# Minibinder swaps against UPF0102 protein E5Z56_10720

The target is UPF0102 protein E5Z56_10720 from Ruminococcus: MQITEKRQIGDIGEKASRKYLKKNKYKIVAKNYNTKYGEIDIVAEDKNCIVFVEVKTRKENSLYAPILAVTRQKQNRLMKTAYVYLKEYPSNKNIRFDIIEVIHNSKKVISINHIKNAFMQGGSYGSF

The starting minibinder is: MEEKKYRDRKTYEQLLAALAEQFIEKAQERRSSGDSSDDVYFARNNFHDLTADFMDFVLEDEER

The predicted pose of the binder on its target:
Amino acid sequence: MQITEKRQIGDIGEKASRKYLKKNKYKIVAKNYNTKYGEIDIVAEDKNCIVFVEVKTRKENSLYAPILAVTRQKQNRLMKTAYVYLKEYPSNKNIRFDIIEVIHNSKKVISINHIKNAFMQGGSYGSF
Amino acid sequence: MEEKKYRDRKTYEQLLAALAEQFIEKAQERRSSGDSSDDVYFARNNFHDLTADFMDFVLEDEER
Repeated sequence: MQITEKRQIGDIGEKASRKYLKKNKYKIVAKNYNTKYGEIDIVAEDKNCIVFVEVKTRKENSLYAPILAVTRQKQNRLMKTAYVYLKEYPSNKNIRFDIIEVIHNSKKVISINHIKNAFMQGGSYGSF
Repeated sequence: MEEKKYRDRKTYEQLLAALAEQFIEKAQERRSSGDSSDDVYFARNNFHDLTADFMDFVLEDEER
């Protein structure tokens, strides 16, 4: 039961993220792109960039400390997986790594936060 | 062999440019927000480590 619920919630977040990207003029070129080094949740593109997207799905009541940065181990896996992708699908476009944070309650998506160029960043805003 | 090397170099350069751009953007945000040298130092170290790890990975992949 709990495993099925977590899988279903993750699927909802990823589907919502793909719909969001399409609505914002991105073309989805791969989903759940898997290699022996790791997996990329979404590969999208616009006219300038190929964007490798990590989806972070969170429940509404667990927003206390959103994870906006990726661990170094995950960063390494994403770099290796993106490298494999680009060897299979060569492109002249720029490369970008984004995070999409999806916040939901048990029934529906509450909000989507698209954080561009979020691979190495933790947010530090408005400290006054 | 040389054609493979050329293609691998292009992909390598694309991904390094992506890392460099994120570091530059992060460093500019730090300078705008204040004198937190620790945050710039952390971003620099993260960029350095990822670049080194990725270089090692690409060199190993060329042996395949």

Every structure and binding outcome here comes from computational prediction, and none from measurement.

## The edges of the interface

With R9L+T11I+Q22A, the binder is predicted to bind more tightly, so this mutant becomes the template, the design that later swaps build on. On helix 1, I11 keeps threonine's contacts with target Y83 and L86 and also reaches K87. A22 trades glutamine's hydrogen bonds to the target backbone for contact with target M120, while position 9 makes no lasting contact either way. Added nonpolar packing may help, but no swap can be credited alone.

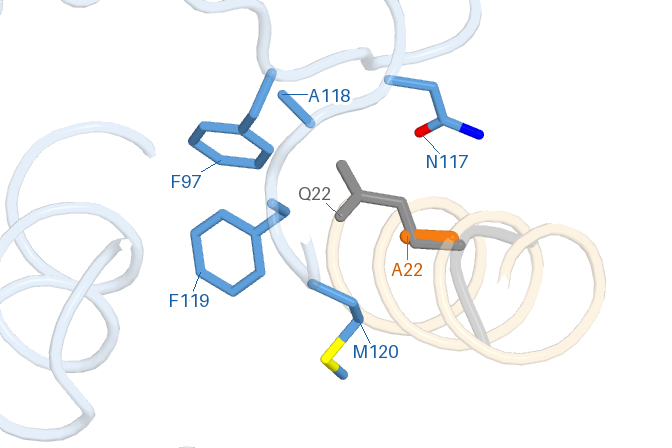
Q22A near target F97, N117, F119 and M120, with the old side chain gray, the new one orange and target residues blue. These views use one predicted model apiece and draw its polar contacts as dashes; the text goes by what most predictions agree on, which may be fewer bonds.

Were the binder to take on K26R+D49E, the predicted result would be little change in binding, so the template stays. On helix 1, R26 rests against target M120 and Q121, where lysine hydrogen-bonds to Q121. On helix 2, E49 preserves the salt bridge to target R72. Both swaps conserve charge.

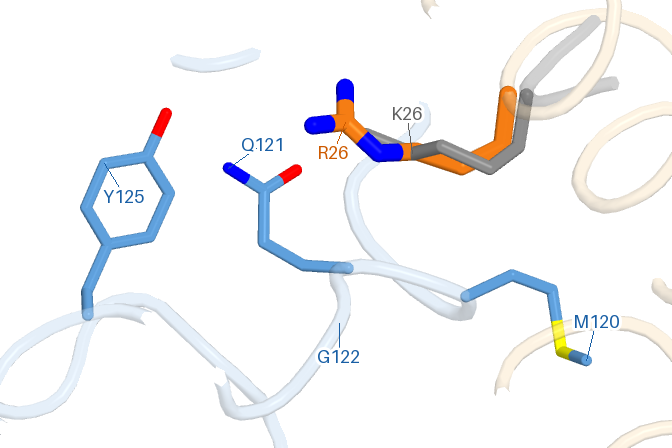
K26R beside target M120, Q121 and G122.

In the models, the N46Q variant seems to bind about as strongly as the template, which is kept. The longer amide on helix 2 loses its hydrogen bond to target Q75, while binder D53 gains a salt bridge to target R72, perhaps compensating.

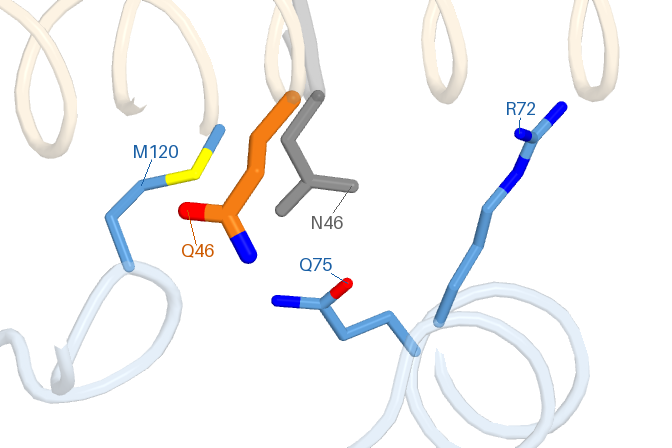
N46Q with target R72, Q75 and M120.

## The face around target Y83

Once L15Q+L50K+F57N is introduced, the binder becomes a far weaker one in prediction, and the mutant is dropped. It cannot be placed reliably on the target. In the template, L15 sits among target A82, Y83, L86, I95 and F97, L50 meets target F119, and F57 lies against target Y37, K80 and Y83. Making all three polar probably strips away the interface's hydrophobic center.

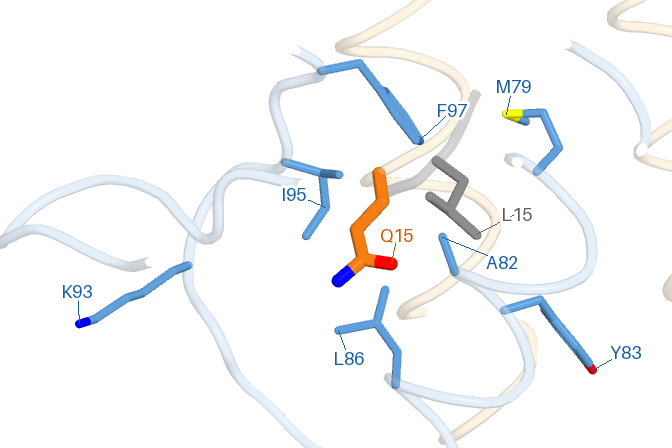
L15Q, laid onto the template's pose, among target A82, Y83, L86, I95 and F97.

Versus the template, K10P+Q14I+F57E is predicted to bind far worse and is discarded. Its position on the target is uncertain, so the explanations are inferences. Proline could distort helix 1 beside target N92, isoleucine cannot make Q14's hydrogen bonds to the backbone of target S91 and K93, and glutamate removes the aromatic ring at 57.

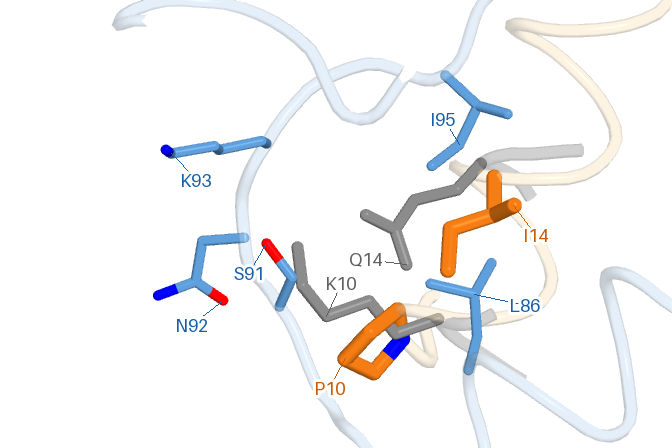
Q14I and K10P, laid onto the template's pose, near target S91, N92 and K93.

With I11F+A22Q+R30V, the modelled binder holds the target far less tightly, and the template stands. Again, no dependable pose emerges. Phenylalanine may be too bulky where I11 fits against target Y83, L86 and K87. However, the mutant also restores the starting glutamine at 22 and puts valine, a poor helix former, at the peripheral position 30.

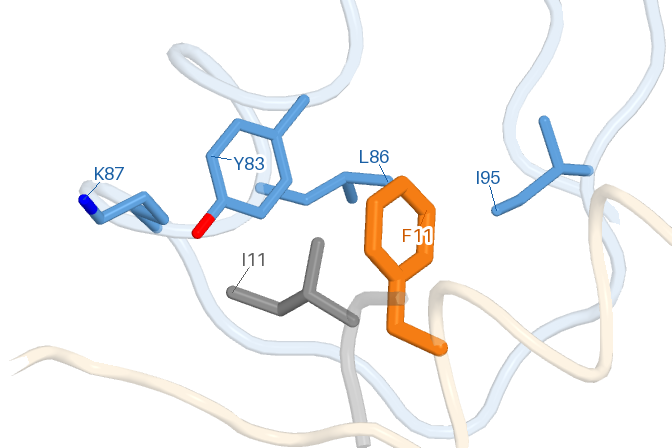
I11F by target Y83, L86 and K87.

Were the binder to take on E21M+D53Y+F57L, the expected result would be a loss of binding, so the mutant is set aside. M21 has no persistent partner. Y53 hydrogen-bonds to target Q75 instead of N76 and reaches target F119. L57 keeps target K80 and Y83 but exchanges Y37 for M79. Losing either the acid or the ring on helix 2 could be responsible.

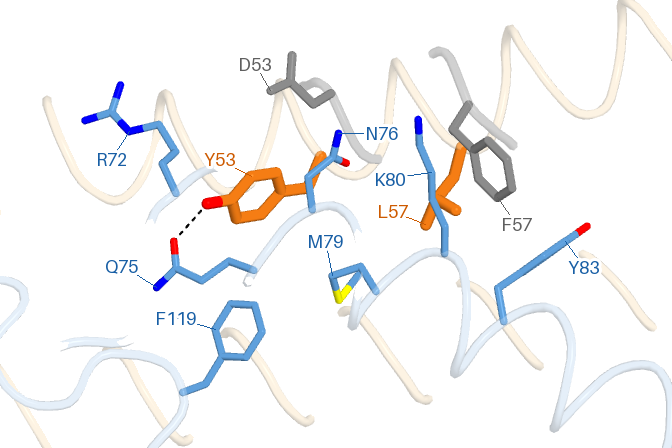
D53Y and F57L along target Q75, N76, M79, K80 and Y83.

## Target R72 and the neighboring helix face

The D49E variant seems, by prediction, to bind about as strongly as the template, which remains. Either acid forms a salt bridge with target R72, whose flexible side chain presumably accommodates the extra length.

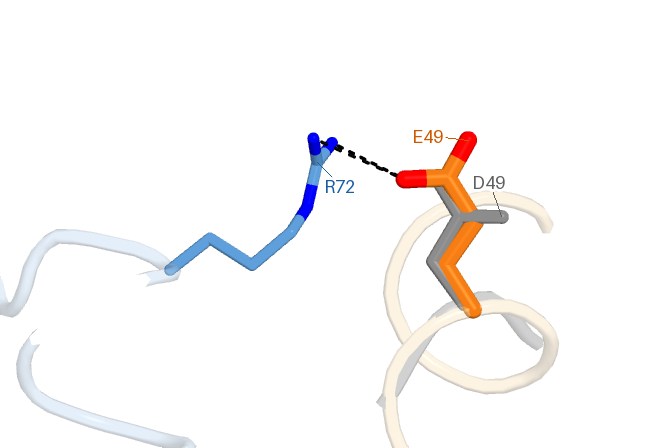
D49E opposite target R72.

Once L15I+D49E is introduced, the binder is computed to be neither tighter nor weaker, and neither swap is kept. E49 again pairs with target R72. I15 holds target A82, Y83 and L86 while trading I95 and F97 for M79, suggesting that this hydrophobic patch accepts either shape.

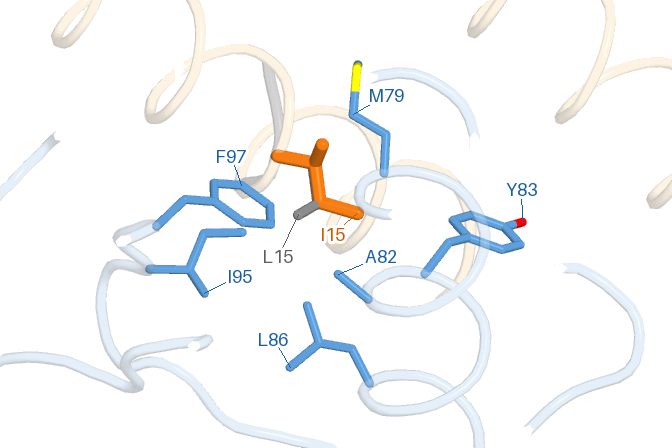
L15I among target M79, A82, Y83, L86, I95 and F97.

Versus the template, F57R is predicted to bind worse and is rejected. This single swap isolates position 57. Arginine loses the ring's contacts with target Y37 and Y83 and brings positive charge close to target K80. Lost packing and repulsion probably both count.

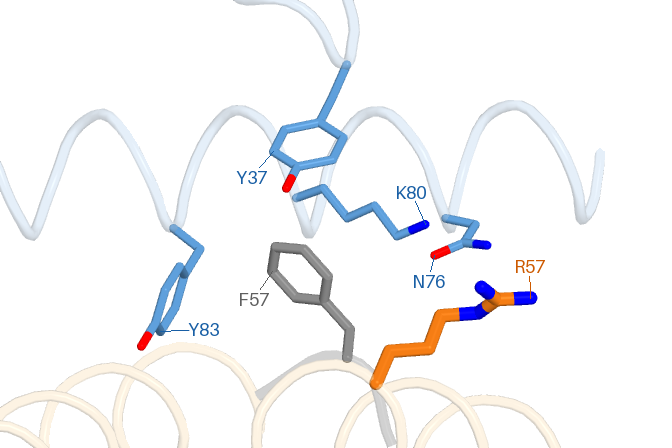
F57R near target Y37, K80 and Y83.

## Along the target's C-terminal stretch

With R30M, the binder appears in the models to bind more tightly, and this mutant becomes the template. R30 only grazes target S124, and M30 has no stable contact. Elsewhere, binder D53 gains a salt bridge to target R72 as binder D61 loses one to target K87. These contacts do not clearly explain the gain.

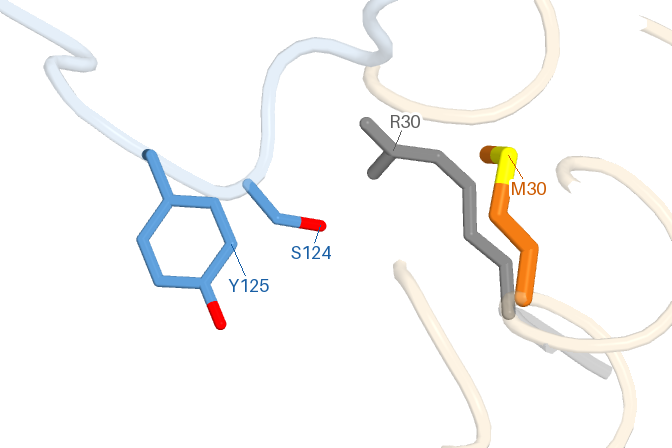
R30M near target S124 and Y125.

Were the binder to take on D39A+D49E, the predicted result would be a large loss of binding, so the template is retained. On helix 2, A39 loses aspartate's faint contact with target G122 to S124, while E49 still bridges to target R72. Binder F47 and L50 slip off target M120 and F119, respectively. Since D49E was neutral on the previous template, suspicion falls on D39A, though it is never tested alone.

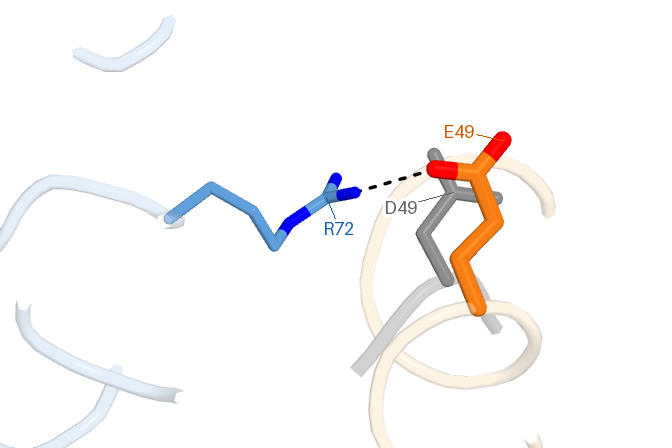
D49E beside target R72.

It seems from the predictions that the F23Q+F57Y variant binds far less strongly than the template, and it goes no further. Y57 retains phenylalanine's partners, target Y37, K80 and Y83, whereas Q23 on helix 1 hardly reaches target M120. That points toward lost hydrophobic packing at 23, without clearing the new hydroxyl at 57.

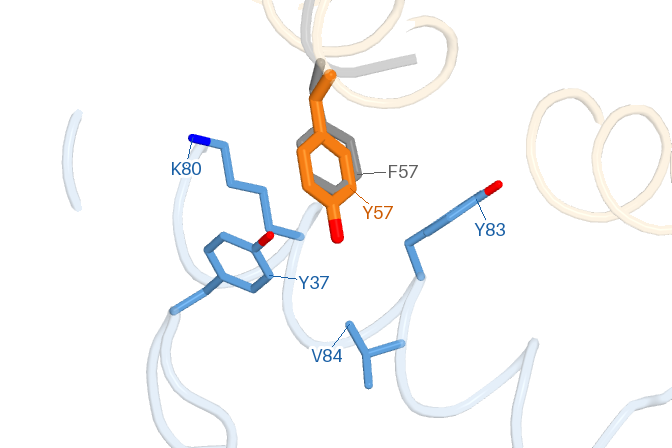
F57Y against target Y37, K80 and Y83.

Once F47Y is introduced, predicted binding is essentially unchanged, as is the template. Tyrosine on helix 2 makes only marginal contact with target M120, where phenylalanine packs against it, so that contact seems to have some slack.

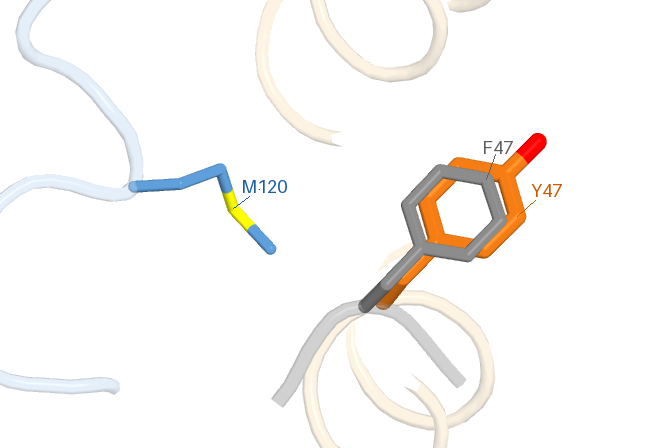
F47Y next to target M120.

## Where the binder's helices meet target helix, strand and loop

Versus the template, L15I+E21R is predicted to bind better and takes its place. I15 gains target M79 and gives up I95. R21 hydrogen-bonds to target N94, whereas glutamate merely brushes target N117. L15I was neutral alongside D49E, which makes E21R the likelier contributor, although the template has changed since then.

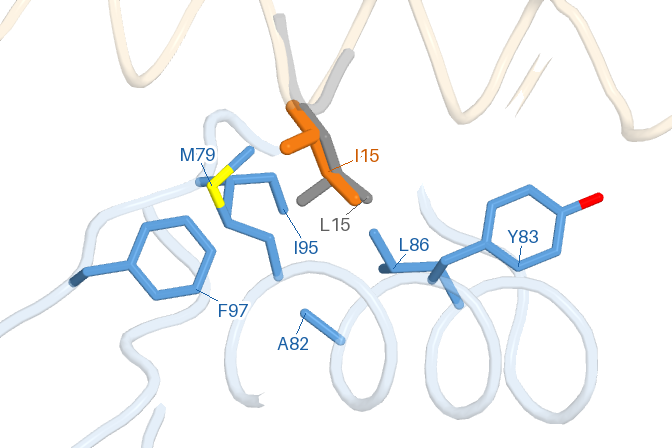
L15I with target M79, A82, Y83, L86, I95 and F97.

With L19M+F57N, the binder is expected to bind far less tightly, and both swaps are dropped. M19 stays on target M79 and exchanges M120 for F119. N57 keeps only target K80, losing Y37 and Y83. That resembles the loss with F57R, although L19M may contribute.

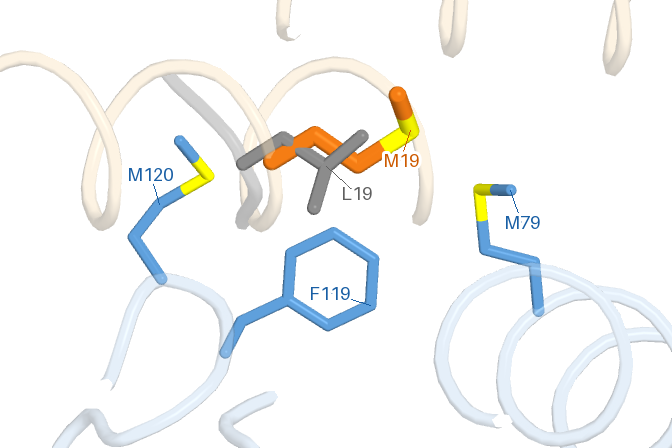
L19M near target M79, F119 and M120.

Were the binder to take on A18G+K26R, the modelled result would be an improvement in binding, so this mutant becomes the template. G18 has little contact with target I95, which alanine packs against. R26 lies along target M120 and hydrogen-bonds to its backbone, where lysine scarcely reaches. Binder D8 also gains a salt bridge to target K87. Because K26R was neutral earlier with D49E, its new bond may depend on the surrounding swaps, perhaps including the room glycine leaves.

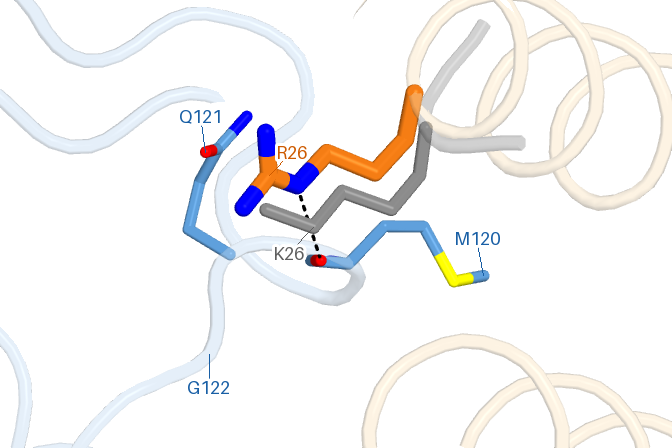
K26R by target M120, Q121 and G122.

By prediction, the D8I+Q14G variant seems to bind far less strongly than the template, which is kept. In the loop before helix 1, I8 loses aspartate's hydrogen bond to target Y83 and salt bridge to K87. G14 gives up packing with target L86 and hydrogen bonds to the backbone of target S91 and K93. Either loss could loosen this end of the interface.

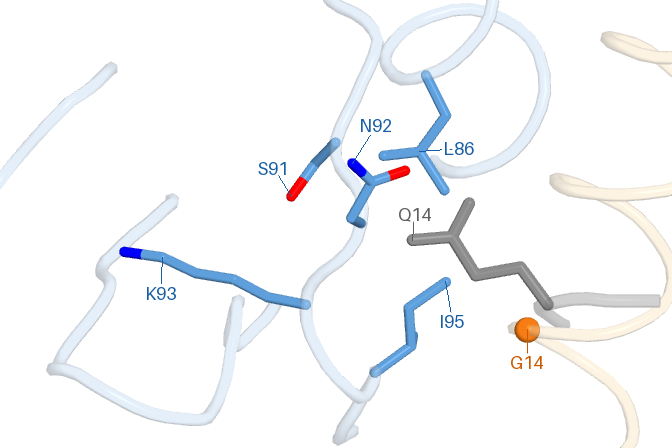
Q14G near target L86, S91, K93 and I95.

## What this target wants from a binder

The best design carries R9L+T11I+L15I+A18G+E21R+Q22A+K26R+R30M. It is predicted to bind far better than the start, with a confidently modelled interface.

Its sequence is: MEEKKYRDLKIYEQILAGLARAFIERAQEMRSSGDSSDDVYFARNNFHDLTADFMDFVLEDEER

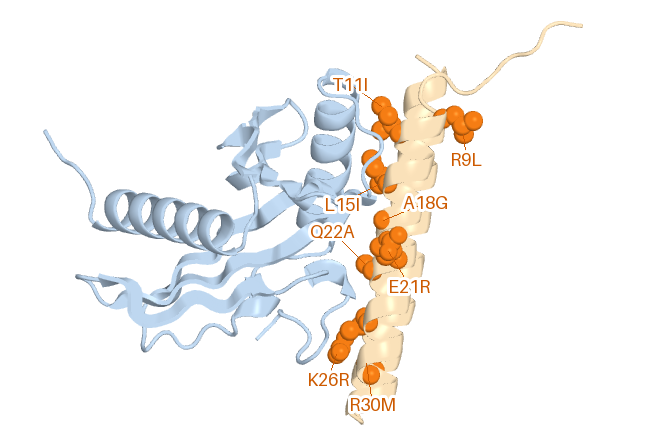
The final complex, with the target pale blue, the binder pale orange and side chains that differ from the start as orange spheres.

The predictions favor a hydrophobic center: binder I11 and isoleucine or leucine at 15 against target Y83 and L86, with binder L19, L50 and F54 on target M79. They favor phenylalanine at 57, against target Y37, K80 and Y83; every mutant replacing it fares worse, though only F57R does so in isolation. Around target M120, they favor binder A22, F23 and R26, with either phenylalanine or tyrosine at 47.

At the rim, the models favor polar side chains with partners: binder D8 for target K87, Q14 for the target backbone at S91 and K93, and D53 plus either acid at 49 for target R72. Methionine is favored over arginine at 30, for unclear reasons.

The predictions argue against positive charge at 57 and, less firmly because the swaps come in groups, against polar residues in the center, a bulky ring at 11, proline in helix 1, and removing binder D8, Q14 or D39.